Researcher: Our nanobody covers a face of the target built from neighbouring strands and a nearby loop, edged by a helix and the chain's tail. Greasy side chains there sit among acidic ones, with a few basic ones at the rim. The target is a DUF402 domain-containing protein from Clostridium, with this sequence: MKRKSTDRTYLKRVIDRDFISICVDDYDFKGYITLFKMNKVTQDCIIKYGEKNICVIDNGYKMMQYVPLNENYTLTAFCDKNNKLVQWYFDITYRNGIGDDGIPFYDDLYLDIVILPPSDIHLLDKDELDEARDTKEINDEQYNLACNVANKLMNDISNDRIPLFKRYETDLNHLLELVKR
The starting nanobody is: DVQLVESGGGLVQAGGSLRVSCAASGRTSILQYMGWFRQAPGKEREFVAAILWSGGSTYYADSVKGRFTISRDSAKNTVYLQMNSLKPEDTAVYYCAAGYAIYRNSRGPELRAEYWGQGTQVTVSS

In silico complex, binder last:
Amino acid sequence: MKRKSTDRTYLKRVIDRDFISICVDDYDFKGYITLFKMNKVTQDCIIKYGEKNICVIDNGYKMMQYVPLNENYTLTAFCDKNNKLVQWYFDITYRNGIGDDGIPFYDDLYLDIVILPPSDIHLLDKDELDEARDTKEINDEQYNLACNVANKLMNDISNDRIPLFKRYETDLNHLLELVKR
Amino acid sequence: DVQLVESGGGLVQAGGSLRVSCAASGRTSILQYMGWFRQAPGKEREFVAAILWSGGSTYYADSVKGRFTISRDSAKNTVYLQMNSLKPEDTAVYYCAAGYAIYRNSRGPELRAEYWGQGTQVTVSS
């Protein structure tokens, strides 16, 4: 289980960046929304999902991440330089929190769900989760939590029960305006 | 909608101490920080101190480090600025501010004020 920071300072390819986090408490979301804006990168990043090659990082790309309070996942919208959605990315998490520096973090449980628009769903890194249990980096409770959360998310995605998919454009525009100031 | 109300300003002799406070009301759950700016006559408004709402990290302008202390009472949505070893150059209107932070190129936060109080006068006599 690795603690990850939403500002992604570990991504060395990003050499000019903006980051903002806001705390939100409204009708359908309570938590943090972050924007990581990758103004300039040294190299693009292309990921293969089955037969598809998807560019997920390049100049002007953004990651807007929902970090819900009291949930075991985060949801990231990957957007291109024109603010078009490239993919949805769920991280399955043991704990979501905020650091003393005001930057949200999450304790990653390895398992990820990627949705390529409109509805191409990929469950990723089950082998990393299995290895983490086998090497005792996580216990059986943490392992079962990751599997159960992933199964619930897969069901909710398939039944159109993810309200965040419908609000992201508004949230992205809001955060882009705040970062310009 | 967030409202900020300062109190505690006044006149004090150089070397003295003063404490100002700011109470936030309204939709305070969305705030990332609260803090203080000040403006002397004929000068631009300048940052003084801030405290992050979550985590409680504090930030100070170099001109006040070691003399001023920011703290908060989250139950009352109130921040305090304890000003010690006051100098005539600390004379200003002190504005409570609240808003959000931007982080550019992994530097410390750039604090953006979205909400302002009306200001409280602090005067330090020689």

Modeller: Everything here, structures and outcomes alike, is computed by a structural model: plausible, but not confirmed by measurement. Numbering simply runs along each chain, not by an antibody scheme. In the starting model, CDR3 does most of the work. Binder Y103 pairs backbone to backbone with target F19, packs on F19 and I103, and reaches the backbone of D101. Binder R104 forms a salt bridge with D18, and E114 forms one with R181. Y100 lies on I20 and L178. CDR1 and CDR2 add lighter contacts, including L52 against D101.

Researcher: Take CDR1 first. S29 sits near target C23 and the acidic D25. What does S29D do?

Modeller: Predicted affinity is essentially unchanged, so the start remains the current lead. S29 only grazes C23 and D25, and D29 only grazes C23. An acid beside an acid could be unfavourable, but the contact is probably too slight to matter. Q32 also loses its packing on I22, at no visible cost.

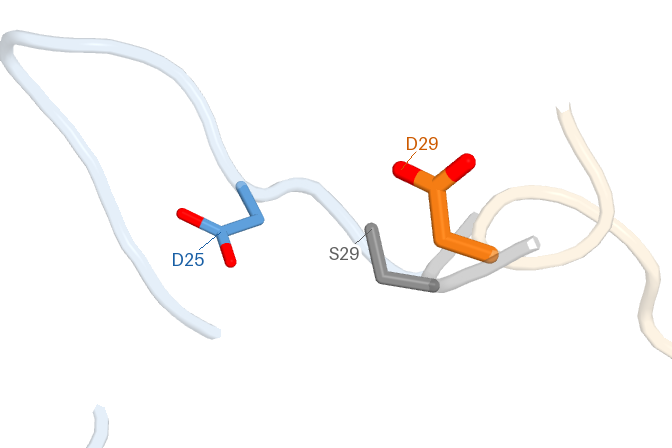
Close-up of S29D, with the old side chain in gray, the new one in orange and target residue D25 in blue. In every panel, a dashed line is a polar contact in that particular model; the text follows the consensus of the predictions, so the two can differ.

Researcher: In CDR2, G55 lies beside target G99 and D100. What about G55I?

Modeller: This mutation is predicted to bind far worse, and the current lead stays. G55 makes only light contact, but with I55 the model no longer settles on a reliable way of binding. A likely reason is that a bulky, greasy side chain suits a spot beside an acid poorly.

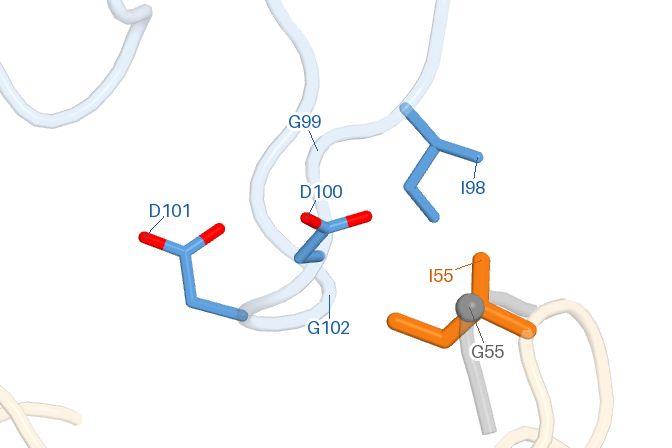
Close-up of G55I, with target residues I98, G99, D100, D101 and G102.

Researcher: Same position, same lead, but a long, charged side chain: G55R?

Modeller: It comes out level with the current lead, which is kept. R55 gains a salt bridge with D100, a hydrogen bond to the backbone of I98, and packing on I98, G99 and D100. So size alone doesn't rule out a side chain here; arginine's charge probably makes it tolerable where isoleucine is not. Yet all those new contacts bring no predicted gain.

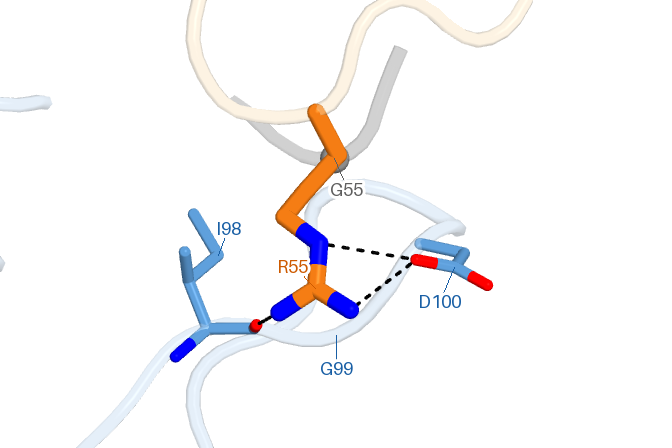
Close-up of G55R, with target residues I98, G99 and D100.

Researcher: Near the end of CDR3, E114 pairs with target R181. How does E114P fare?

Modeller: No real change in predicted affinity, and the lead stands. The salt bridge goes, and P114 has no steady contact with the target. Q32 lets go of I22, and S57 loses its hydrogen bond to the backbone of D100, while R112 gains one to the backbone of K180. The salt bridge seems to be worth little here, though R112 may be compensating.

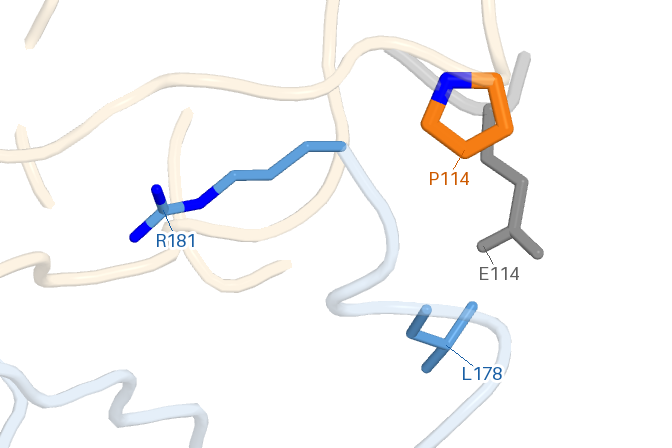
Close-up of E114P, with target residues L178 and R181.

Researcher: Now Y103, the CDR3 tyrosine on F19 and I103. What happens with Y103N?

Modeller: It is predicted to bind worse, so the current lead is unchanged. N103 keeps the backbone pairing with F19 and some packing on it, but loses I103 and the hydrogen bond to the backbone of D101. Asparagine is smaller and has no aromatic ring, which probably leaves this greasy patch poorly filled. Q32 again drops I22, but that costs nothing visible in S29D or E114P.

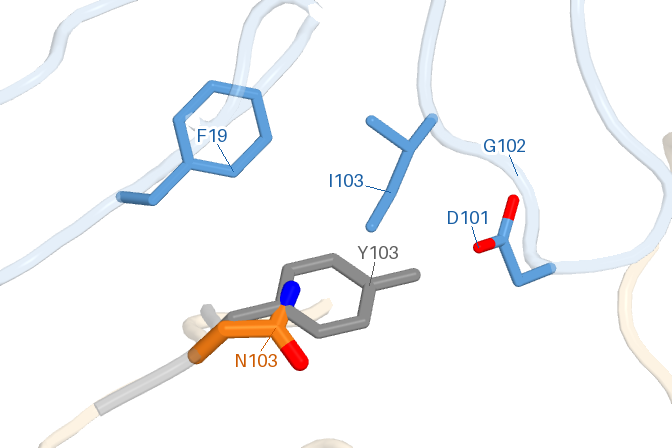
Close-up of Y103N, with target residues F19, D101, G102 and I103.

Researcher: S106, also in CDR3, just brushes target T9. And S106H?

Modeller: Predicted affinity stays about where it is, and so does the lead. H106 packs on T9 and R17, which is more contact than serine makes. Perhaps histidine gains little from lying against a basic residue.

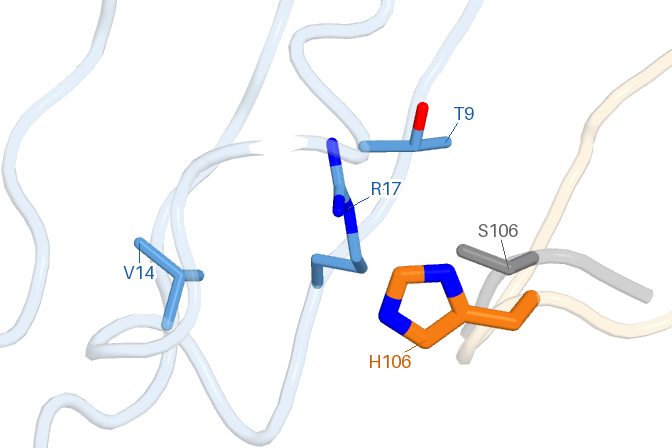
Close-up of S106H, with target residues T9, V14 and R17.

Researcher: Back in CDR2, L52 rests on target D101. What does L52I do?

Modeller: It comes out ahead in the prediction, by a clear but not large margin, and becomes the current lead. The contacts don't say why: both side chains pack on D101, and no other contact changes. Isoleucine is the same size as leucine but branches closer to the backbone, so a better fit is possible but unproven.

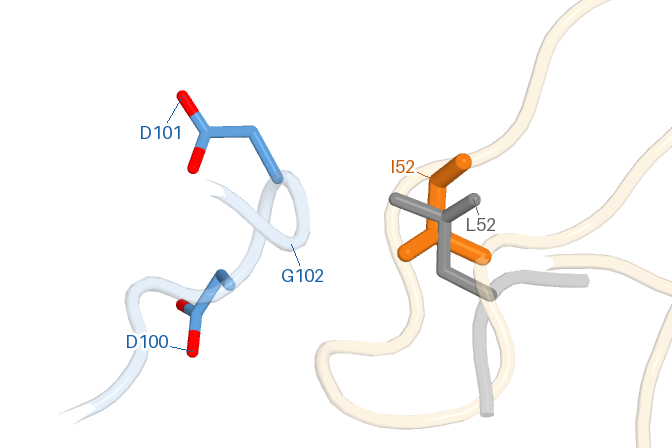
Close-up of L52I, with target residues D100, D101 and G102.

Researcher: With I52 in place, consider I30 in CDR1, which lightly touches target C23. I30L?

Modeller: The prediction can't separate it from the current lead, which is kept. L30 packs more fully on C23, but swapping one greasy side chain for another of equal size seems to change little here.

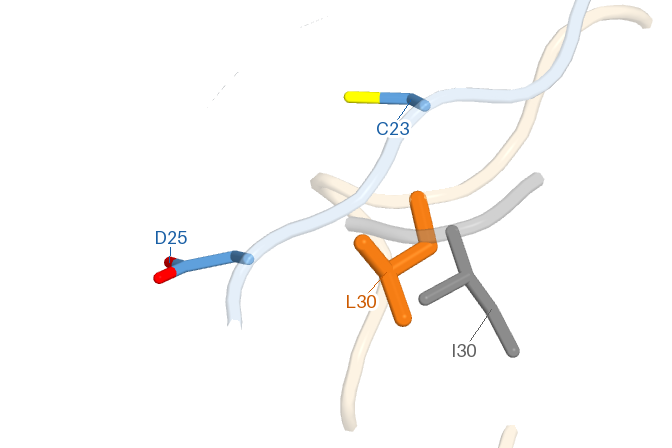
Close-up of I30L, with target residues C23 and D25.

Researcher: R112 in CDR3 packs on target R181 and hydrogen-bonds to its backbone. What if it becomes R112Q?

Modeller: Predicted binding holds steady, with no change of lead. Q112 only grazes R181. R104 picks up a hydrogen bond to the backbone of R181 while losing its packing on D18. Losing a positive charge beside another one probably costs little.

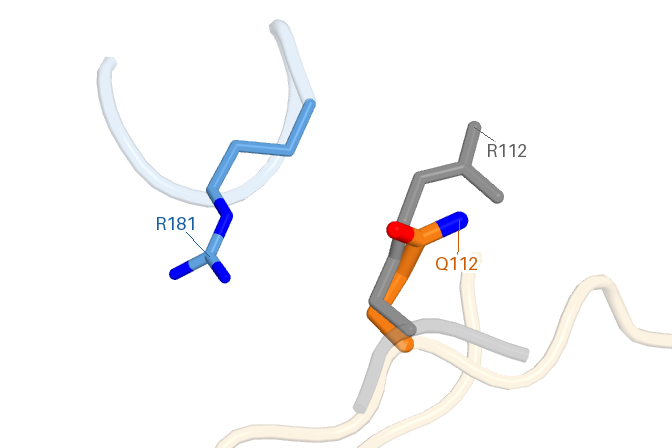
Close-up of R112Q, with target residue R181.

Researcher: R104 holds target D18 by a salt bridge and reaches the backbone of V179. What does R104Y do?

Modeller: This one is predicted to bind far better, and it becomes the current lead, now carrying I52 and Y104. The binder shifts on the target. Y104 takes over the role Y103 has in the starting model: backbone pairing with F19, packing on F19 and I103, and a hydrogen bond to the backbone of D101. The salt bridge is lost, and Y100 leaves I20 and L178. In CDR1, S29 now hydrogen-bonds with D25, and Q32 packs on C23 and Y32. An aromatic side chain probably suits the F19 and I103 patch better than a charged one, but so much moves together that no single contact can take the credit.

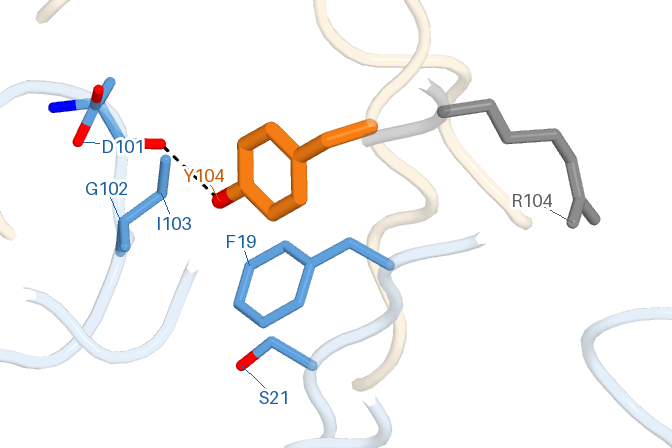
Close-up of R104Y, with the old binder laid onto the new pose and target residues F19, S21, D101, G102 and I103.

Researcher: In this shifted arrangement I30 packs on D25. Does I30L behave as before?

Modeller: No, it is now predicted to bind far worse, and the current lead stays. L30 packs on C23 and V24 instead of D25. S29 loses its hydrogen bond with D25, and Y103 loses its packing on I20. The new position may be less forgiving of side-chain shape, but these contacts alone don't account for so large a drop.

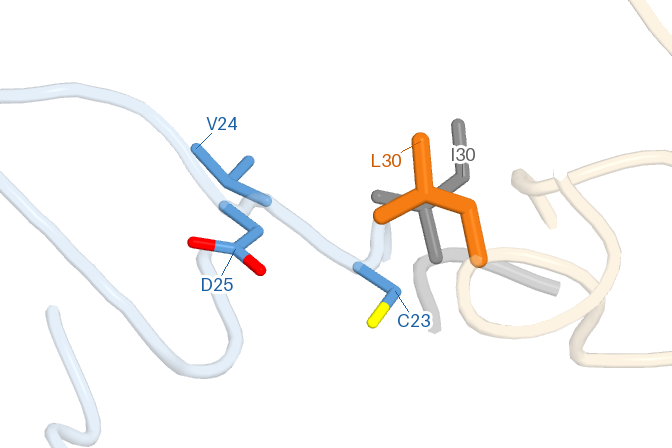
Close-up of I30L in the shifted arrangement, with target residues C23, V24 and D25.

Researcher: R112 now hydrogen-bonds to the backbone of target L178. What about reversing its charge with R112E?

Modeller: Predicted affinity barely moves, and the lead is kept. E112 gives up that hydrogen bond and only skims R181, while Y103 comes off I20. An acid near R181 could in principle form a salt bridge, but none appears. As with glutamine, this position looks tolerant.

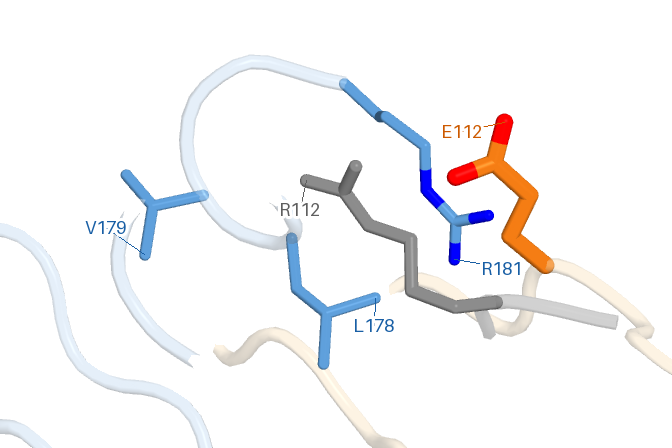
Close-up of R112E, with target residues L178, V179 and R181.

Researcher: S106 has no steady contact in the current lead. S106N?

Modeller: It falls far behind in the prediction, so the lead holds. N106 itself only skims T9 and R17; the larger changes are elsewhere. Y100 loses its backbone pairing with C23 and its packing on I22, and returns to I20 and L178, its partners in the starting model. I102 packs on V179, and Q32 leaves Y32. The mutation may be pulling the loop partly back towards its earlier arrangement.

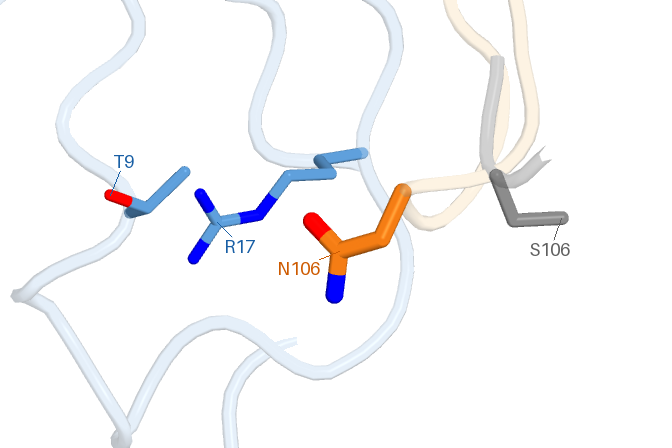
Close-up of S106N, with target residues T9 and R17.

Researcher: G99, at the start of CDR3, doesn't touch the target. What does G99A change?

Modeller: Nothing much in predicted affinity, and the lead stays. A99 makes no steady contact either, but its surroundings rearrange. R27 and S29 lose their hydrogen bonds to D25, and Q32 leaves C23. In return, I30 packs on C23, A101 packs on I20, and R112 reaches the backbone of V179. Gains and losses may cancel. Losing the S29 bond to D25 is evidently not ruinous by itself.

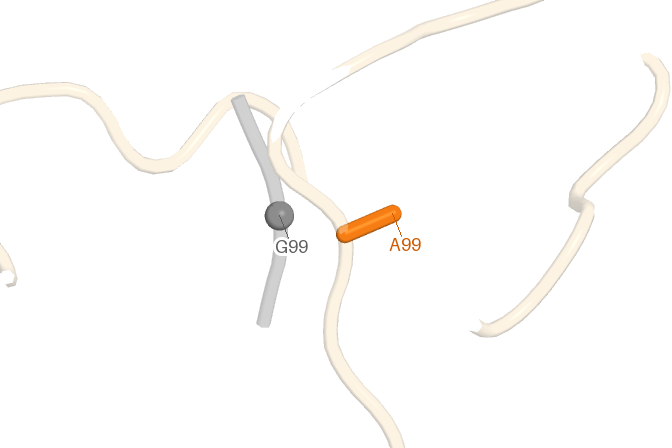
Close-up of G99A, with no target residue close enough to be drawn.

Researcher: And S29 itself, now hydrogen-bonded with D25: what about S29F?

Modeller: It is predicted to bind far worse, and the current lead is retained. With F29, the model finds no dependable placement on the target. Phenylalanine is large and greasy and can't replace serine's hydrogen bond to an acid, so bulk and lost polarity are both plausible causes.

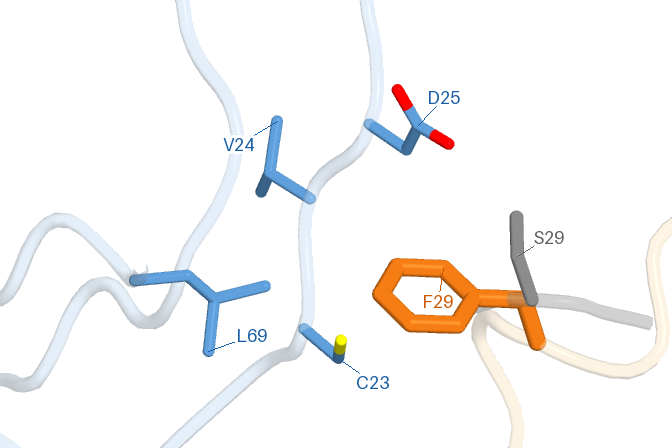
Close-up of S29F, with target residues C23, V24, D25 and L69.

Researcher: Which design finishes as the best?

Modeller: The one with L52I and R104Y, whose predicted affinity is far higher than the start's. Its sequence is: DVQLVESGGGLVQAGGSLRVSCAASGRTSILQYMGWFRQAPGKEREFVAAIIWSGGSTYYADSVKGRFTISRDSAKNTVYLQMNSLKPEDTAVYYCAAGYAIYYNSRGPELRAEYWGQGTQVTVSS

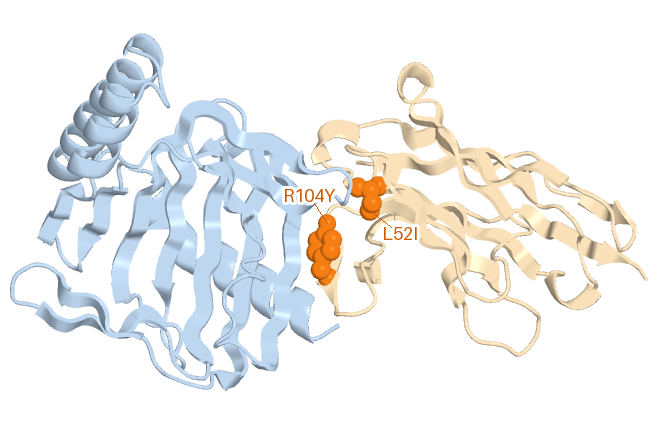
The whole final complex, with the target in pale blue, the binder in pale orange and the side chains that differ from the start as orange spheres.

Researcher: So what does this target want from a binder?

Modeller: Above all, the predictions favor a tyrosine at 104, covering F19 and I103 and reaching the backbone of D101. Y103 beside it then contacts D18 and I20. Asparagine at 103 does worse, though it is tried only before the shift. Y100 completes the centre, packing on I22 and H174 and pairing with the backbone of C23, but no mutation tests it directly.

Around that core, small differences count. Position 52 favors isoleucine over leucine against D101, for reasons the contacts don't show. Position 30 favors isoleucine once the binder has shifted. Near D25, position 29 suits a small polar serine; aspartate is tolerated in the earlier arrangement, but phenylalanine is best avoided. At 55, beside D100, glycine or arginine is acceptable and isoleucine is not. Serine is the safe choice at 106, since asparagine does badly in the shifted arrangement, although histidine is harmless before it.

The rim is more forgiving. Position 112 accepts arginine, glutamine or glutamate, and E114 can become proline, at least before the shift. Extra contacts or salt bridges there, or at 55, don't reliably raise predicted affinity. The predictions favor filling the greasy centre with aromatic side chains, keeping the CDR1 edge small and polar at 29, and retesting old mutations whenever the binder shifts.